Design review of a minibinder against an HxlR family regulator

The starting design was a helical minibinder of 71 residues, modelled against an HxlR family transcriptional regulator from Cytophagales. Its second helix lay across the site, supported by the flanking loops and the start of its third helix.

Target sequence: MNEPSQRTLKSDETTQLVLKKTLDIVCGKWRLYIIFQLTDQACRYGELRRRIPQVSEKVLVQELKELVGLGVIEKTTYNETPPRVEYRLTERGRKVLPILLQLKTVGETFLEV

Starting design: GPKLSKGIIRKYARYAEKFKEGTEDDFVDYMMALDVDEDYDDSDEMIEARKELAREFFAANQERLAKEAAQ

Predicted complex (target, then binder):
């Protein structure tokens, strides 16, 4: 006879972990702004700042740290002259991008476009 | 004004010396991207102080390169 309470607790814990990760990725005021700038190209820090002028630099730095730590974006350092650093979507970030783009439908619905 | 640690000052000086081509904005962007991985004070005041430091070291390096070219 199986112990259903033990299996139920493991299933609940897994569901909470999945939900937490999902919310970590989608529930940042500026996370989708950053992710969408990286849809078609890698960007340097200054390019991101100029493309999202409404975000403060403190917040931009914090969001970049979080997205890198979540594995959604990554930095690449190019050993060129002059050297440069670019941000880009990771393979996993690019895999979930189509779903994230569909979130625009929420805004379109409430803006009647 | 805001005080930057000796470690940050040394880092910015070292990277500015290596940054032989490019614009001031290129150098500022490069240093900001490197700093994202650090546990620095990222208040707007402290970020601006680091950017000003980068500009100062970039200018000093340009002056050094100009003096070397004249000799």
């Amino acid at each position: 006879m199986n112990e259903p309470s033990q299996r139920t607790l493991k299933s609940d814990e897994t569901t909470q972990l999945v939900l937490k990760k999902t919310l970590d990725i989608v529930c940042g005021k500026w996370r989708l702004y950053i992710i969408f700038q990286l849809t078609d190209q890698a960007c340097r820090y200054g390019e991101l700042r100029r493309r999202i002028p409404q975000v403060s630099e403190k917040v931009l730095v914090q969001e970049l740290k979080e997205l890198v730590g979540l594995g959604v974006i990554e930095k690449t350092t190019y050993n060129e002259t002059p050297p440069r650093v670019e941000y880009r979507l990771t393979e996993r970030g690019r895999k979930v991008l189509p779903i994230l783009l569909q979130l625009k439908t929420v805004g379109e619905t409430f803006l009647e476009v | 004004g805001p005080k930057l640690s000796k470690g940050i000052i040394r880092k910015y000086a070292r990277y500015a010396e290596k940054f032989k081509e490019g614009t001031e904005d290129d150098f500022v962007d490069y240093m900001m991207a490197l700093d994202v991985d650090e546990d620095y004070d990222d208040s707007d005041e402290m970020i601006e102080a680091r950017k000003e430091l980068a500009r100062e070291f970039f200018a000093a390096n340009q002056e050094r390169l100009a003096k070397e070219a004249a000799q």

The structures and binding outcomes described here were all computed, and none was measured.

On the binder's second helix, Asp26 paired with target Arg44, Tyr30 lay along target Pro83 to Val85, and Met32 rested on target Tyr45. Binder Phe19 and Glu21 met the target loop from Thr81 to Pro83, while binder Asp37, Asp42 and Lys51 formed salt bridges with target Lys75, Lys65 and Glu57, respectively. Each round was built on the best design so far and compared with it.

Round 1 combined E21S and I47V. Binder Glu21 had touched target Thr81, and Ile47, in the third helix, had leaned on target Glu57. Introduced into the binder, the pair gave a predicted affinity that was severely compromised. The variant could not be placed reliably on the target. Shortening both side chains may have removed support at the edges of the interface.

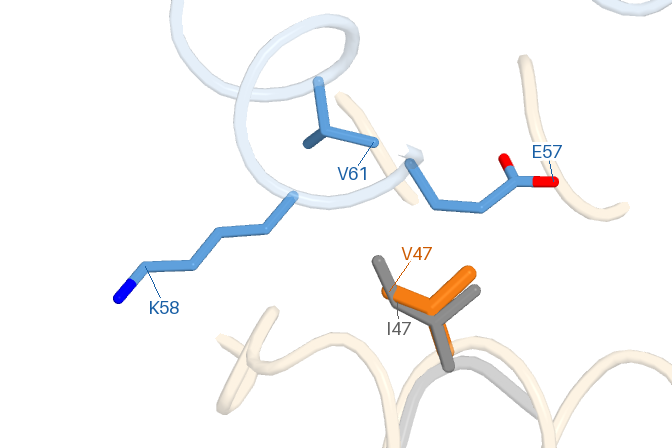
I47V beside target Glu57, Lys58 and Val61, with the old side chain in gray, the new one in orange and target residues in blue. Only one of the repeated predictions is pictured each time, with dashes for its possible hydrogen bonds; only those that persist from model to model count as bonds in the text.

Round 2 made D25Q and A33G in the second helix. Binder Asp25 had no lasting contact, while Ala33 touched target Val85 and hydrogen bonded through its backbone to target Lys75. The variant showed better predicted binding, and both mutations were carried forward. Gln25 grazed target Arg49, and the Gly33 backbone bonded to target Tyr87. Binder Asp29 reached target Gly46, and binder Tyr15 and Lys18 took over from Phe19 and Glu21 along the target loop. Losing the methyl group may have let the helix settle closer, though neither mutation was tested alone.

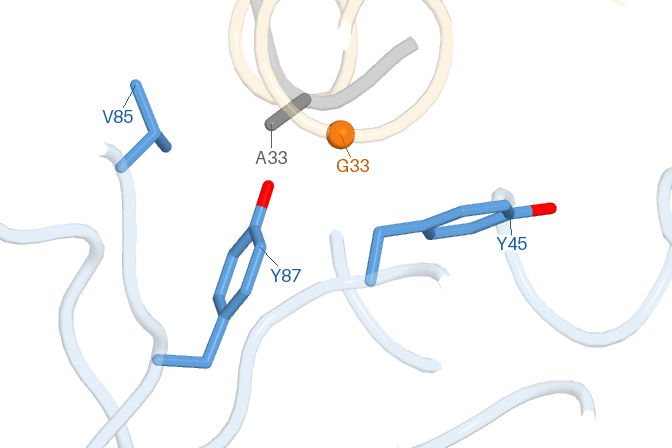
A33G with target Tyr45, Val85 and Tyr87.

Round 3 tried Q25E and D37W. Binder Gln25 had skimmed target Arg49, and Asp37, in the loop after the second helix, had paired with target Lys75. The computed verdict was a greatly impaired binder. No dependable bound arrangement emerged. A bulky indole may fit poorly beside Lys75, but its effect could not be separated from that of Q25E.

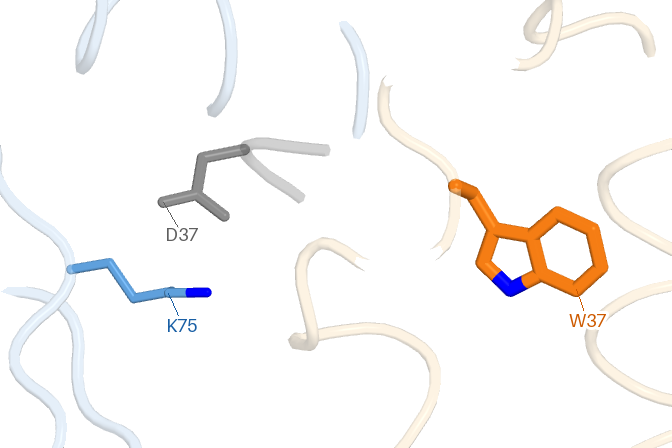
D37W near target Lys75, with the variant laid onto the earlier design's pose.

Round 4 paired F19W with G33K. Binder Phe19 had lightly touched target Pro82, and Gly33 had held the backbone bond to target Tyr87. With these swapped in, the binder ended up far weaker in prediction. Its position on the target was uncertain. Lysine plausibly needed room that the close approach at position 33 did not offer, although the tryptophan may also have contributed.

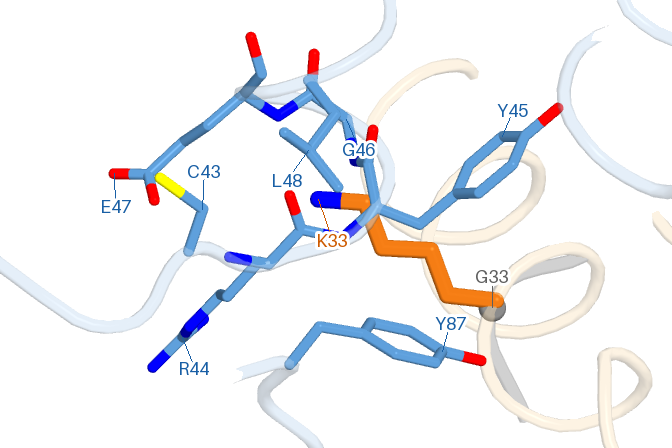
G33K overlaid on the earlier design's pose, with target Cys43 to Leu48 and Tyr87.

Round 5 changed only binder Met32, which had rested on target Tyr45. Once introduced, M32Y gave a lower predicted affinity. The tyrosine kept that contact and reached target Glu57 and Val61, and binder Asp26 replaced Asp29 as the partner of target Arg50. However, the backbone bonds from binder Gly33 and Leu34 to target Tyr87 and Lys75 disappeared. The rigid ring probably gained its contacts by shifting the helix out of its seat.

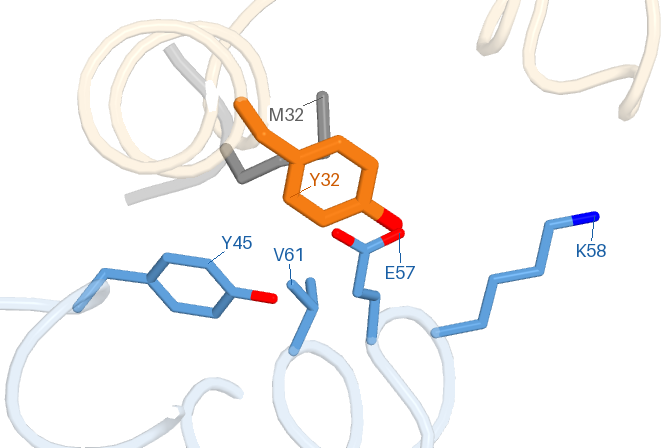
M32Y among target Tyr45, Glu57, Lys58 and Val61.

Round 6 made F19V, where the binder's loop phenylalanine had brushed target Pro82. The F19V variant showed poorer modelled binding. Valine made no persistent contact, although binder Tyr30 and Leu34 gained contacts with target Arg84 and Val85. So light a lost touch hardly explained the result, and the ring may also have supported the binder's own loop.

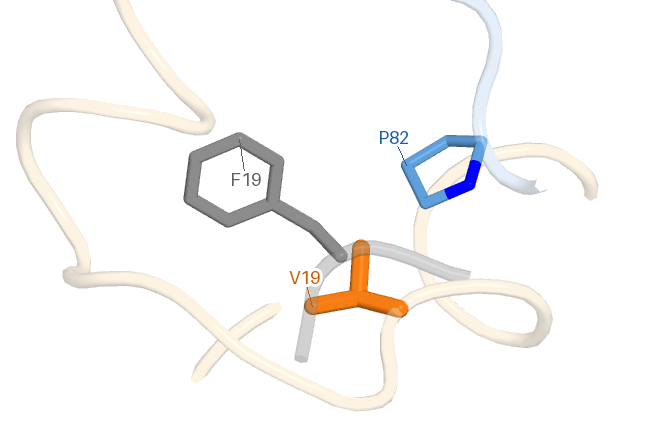
F19V next to target Pro82.

Round 7 combined G33I and D42E. Binder Gly33 had bonded to target Tyr87, while loop residue Asp42 had touched target Val61 and paired with target Lys65. For this variant, the predicted verdict was a severely impaired binder. It had no trustworthy placement. As in round 4, crowding at position 33 was a reasonable suspect, but again a second mutation was present.

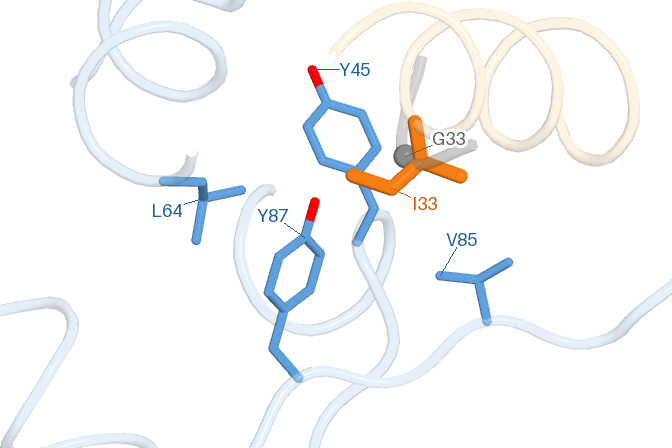
G33I with target Tyr45, Leu64, Val85 and Tyr87.

Round 8 tried Q25L and Y30F. Binder Gln25 had just reached target Arg49, and Tyr30 had lain against target Pro83 and hydrogen bonded to its backbone. After the swap, the binder was expected to bind much like the best design so far, and neither mutation was kept. Leu25 met target Arg50, and Phe30 spread along target Pro83 to Val85. Binder Phe19 and Glu21 regained the target loop as Tyr15 and Lys18 left it. The new packing may have offset the lost hydrogen bond.

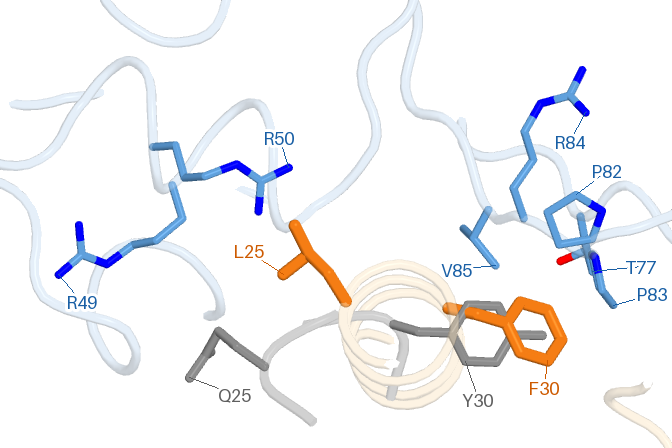
Y30F and Q25L with target Arg49, Arg50, Thr77 and Pro82 to Val85.

Round 9 replaced binder Asp37, the salt bridge partner of target Lys75. Placed in the binder alone, D37T improved the predicted affinity and was carried forward. Threonine still lay against Lys75, now with a hydrogen bond. A small neutral side chain may have satisfied the lysine at a lower cost in shedding water, or its branching may have steadied the loop.

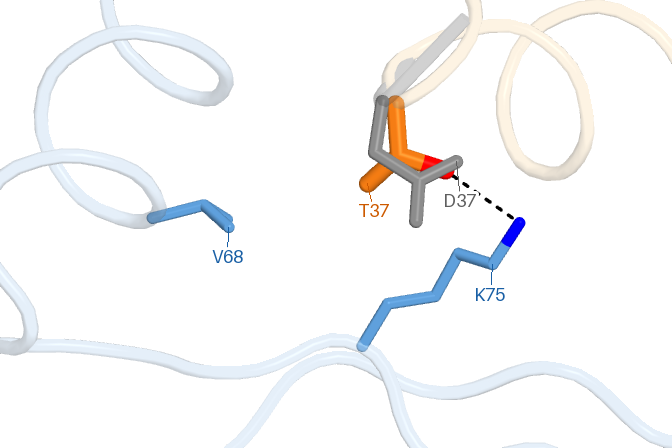
D37T beside target Val68 and Lys75.

Round 10 made K20P at a binder loop position with no regular target contact. The K20P variant showed essentially unchanged predicted binding and was set aside. Proline also stayed clear of the target, and binder Tyr15 lost its contact with target Pro83. The loop apparently tolerated a stiffer backbone without profiting from it.

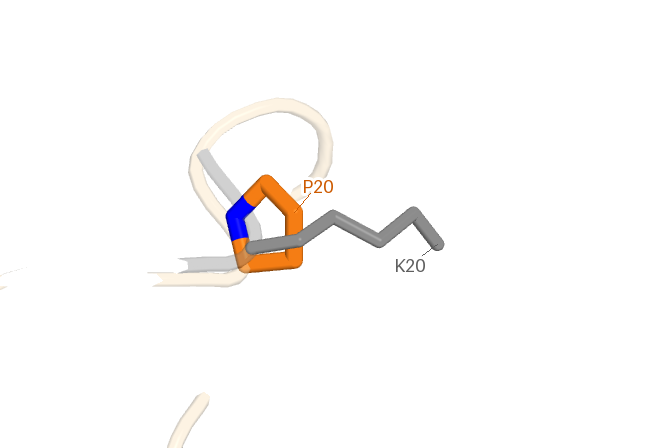
K20P, with no target residue close enough to be drawn.

Round 11 combined D29L and Y30I. Binder Asp29 had touched target Tyr45 and Gly46 and bridged to Arg49 and Arg50, near the like charge of target Glu57. Binder Tyr30 had covered target Pro82 and Pro83, bonding to the latter's backbone. The verdict from computation was a much poorer binder. Leu29 retained the packing without the salt bridges, and Ile30 touched only Pro82. Losing both charge pairing and the ring's reach probably outweighed any relief from repulsion.

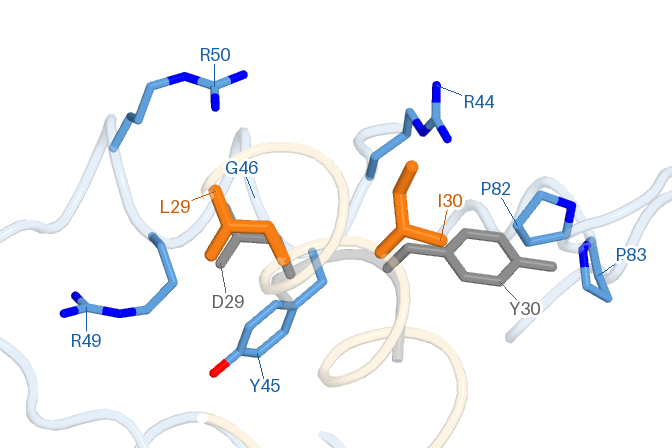
D29L and Y30I with target Arg44 to Gly46, Arg49, Arg50, Pro82 and Pro83.

Round 12 paired K18E with I47V. Binder Lys18, in the first helix, had touched target Pro82, and Ile47 had rested on target Lys58. With both swapped in, the design ended up a far weaker predicted binder. Glu18 still met Pro82, but Val47 fell out of contact. Both variants containing I47V had now fared badly, suggesting that isoleucine's extra reach mattered, though the charge reversal could also have hurt.

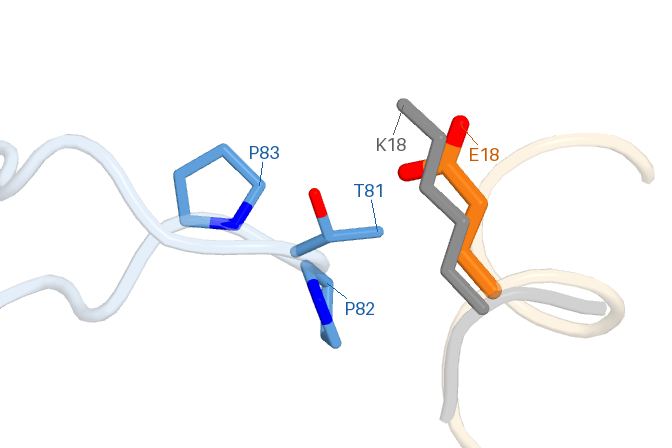
K18E by target Thr81, Pro82 and Pro83.

Round 13 tried Y30I and V36F. Binder Tyr30 had lain over target Pro82 and Pro83, and Val36, late in the second helix, had nestled among target Leu64, Lys65 and Tyr87. Introduced together, the mutations sharply compromised the computed affinity. No convincing complex was obtained. Phenylalanine may have overfilled the valine's niche, but Y30I had also featured in the large loss of round 11.

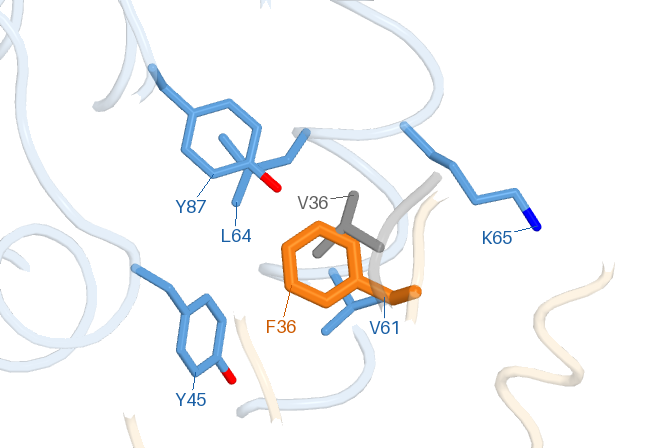
V36F among target Tyr45, Val61, Leu64, Lys65 and Tyr87.

Round 14 made D42N and F57E. Binder Asp42 had contacted target Val61 and Lys65, while the binder's Phe57, in the third helix, had no stable target contact. The variant showed better modelled binding and became the best design so far. Asn42 kept the Val61 contact without the salt bridge to Lys65, and the new glutamate stayed off the target. These contacts did not explain the gain.

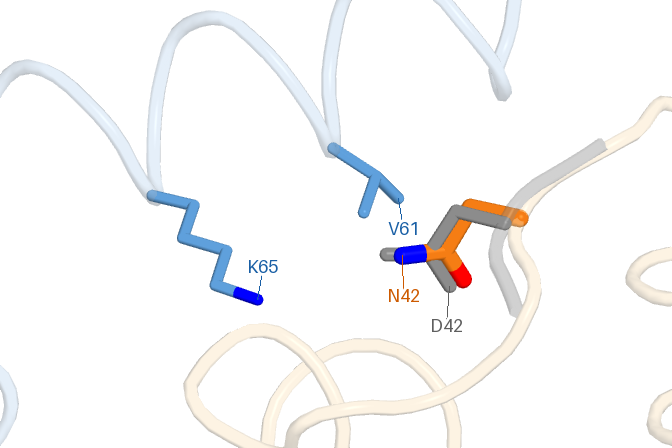
D42N with target Val61 and Lys65.

Round 15 combined Y15E, in the first helix, with E57F, which restored the binder's phenylalanine. Neither outgoing residue was then in steady contact with the target. The predicted verdict was an improved binder, and both mutations were kept. Glu15 grazed target Pro83, and Phe57 remained outside the interface. The acid may have suited the generally basic site, or the phenylalanine the binder's fold, but the contacts did not settle this.

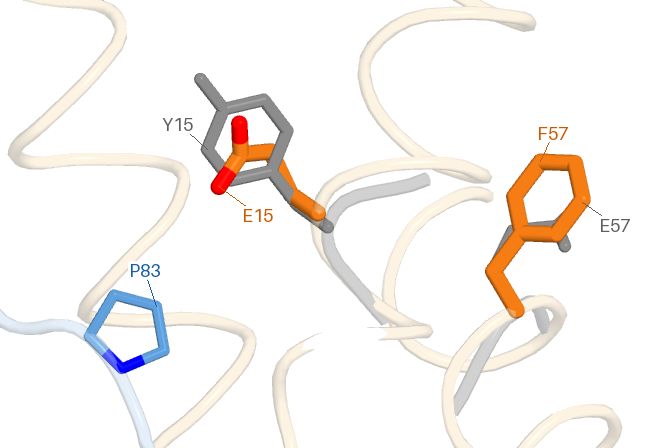
Y15E and E57F, with target Pro83.

Round 16 tried Y30F and E38M. Binder Tyr30 had stretched along target Pro83 to Val85, and loop residue Glu38 had bonded through its backbone to target Lys65. Swapping these in left the binder much weaker in prediction. Both positions kept their contacts, although binder Lys18 and Lys20 slipped off the target loop. Since Y30F was tolerated in round 8, suspicion fell on the loss of negative charge near Lys65, though the surrounding sequence differed.

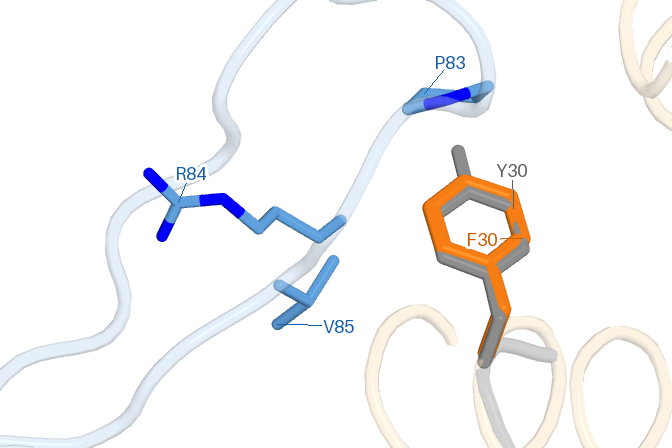
Y30F along target Pro83, Arg84 and Val85.

Round 17 combined T37E and N42Y. Binder Thr37 had hydrogen bonded to target Lys75, and Asn42 had made glancing contact with target Lys58 and Val61. Brought into the binder, the pair gave a greatly reduced predicted affinity. Glu37 formed a salt bridge with Lys75 and touched target Val68, Tyr42 leaned on Val61, and binder Lys20 lost target Thr81. The new contacts did not account for the drop, but this binder loop may prefer short side chains at both positions.

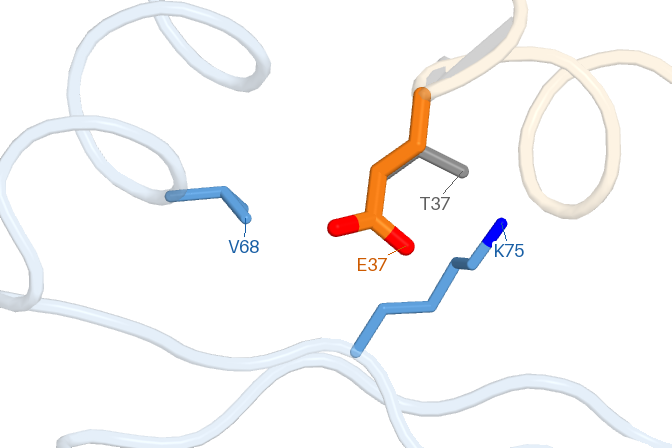
T37E beside target Val68 and Lys75.

The best design overall came from round 15. It carried Y15E, D25Q, A33G, D37T and D42N, had a confidently modelled interface, and was predicted to bind far better than the start.

Final design: GPKLSKGIIRKYAREAEKFKEGTEQDFVDYMMGLDVTEDYDNSDEMIEARKELAREFFAANQERLAKEAAQ

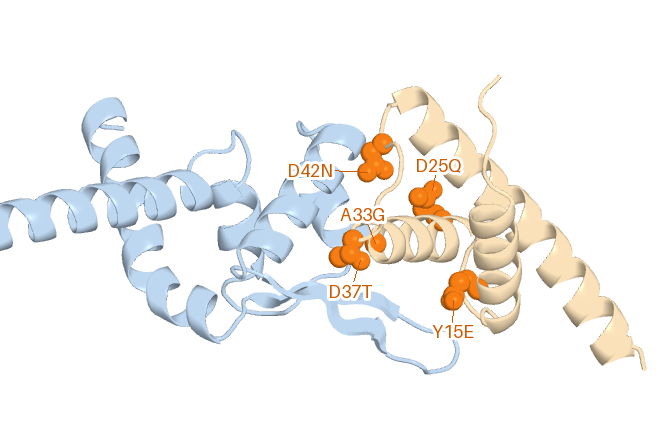
The whole final complex, with the target in pale blue, the binder in pale orange and side chains that differ from the start as orange spheres.

The predictions favored a closely seated second helix, with glycine at binder position 33 and backbone bonds from positions 33 and 34 to target Tyr87 and Lys75. Around it, they favored binder Asp29 facing target Arg49 and Arg50, an aromatic ring at 30 along target Pro83 to Val85, flexible Met32 on target Tyr45, and compact Val36 against target Leu64. Small polar residues suited binder positions 37 and 42, with Glu38 and Asp39 beside target Lys65. At the edges, binder Phe19 covered the target's loop prolines, Ile47 met target Lys58, and Lys51 paired with target Glu57.

The evidence was clearest for binder Phe19, Met32 and Thr37, each examined through a single mutation. Paired mutations argued less directly against bulk at binder positions 33, 36, 37 and 42, shortening Ile47, or removing the acids at 29 and 38. Extra contacts or salt bridges did not by themselves improve predicted binding, and the predictions leaned toward side chains that left the helix close to the target.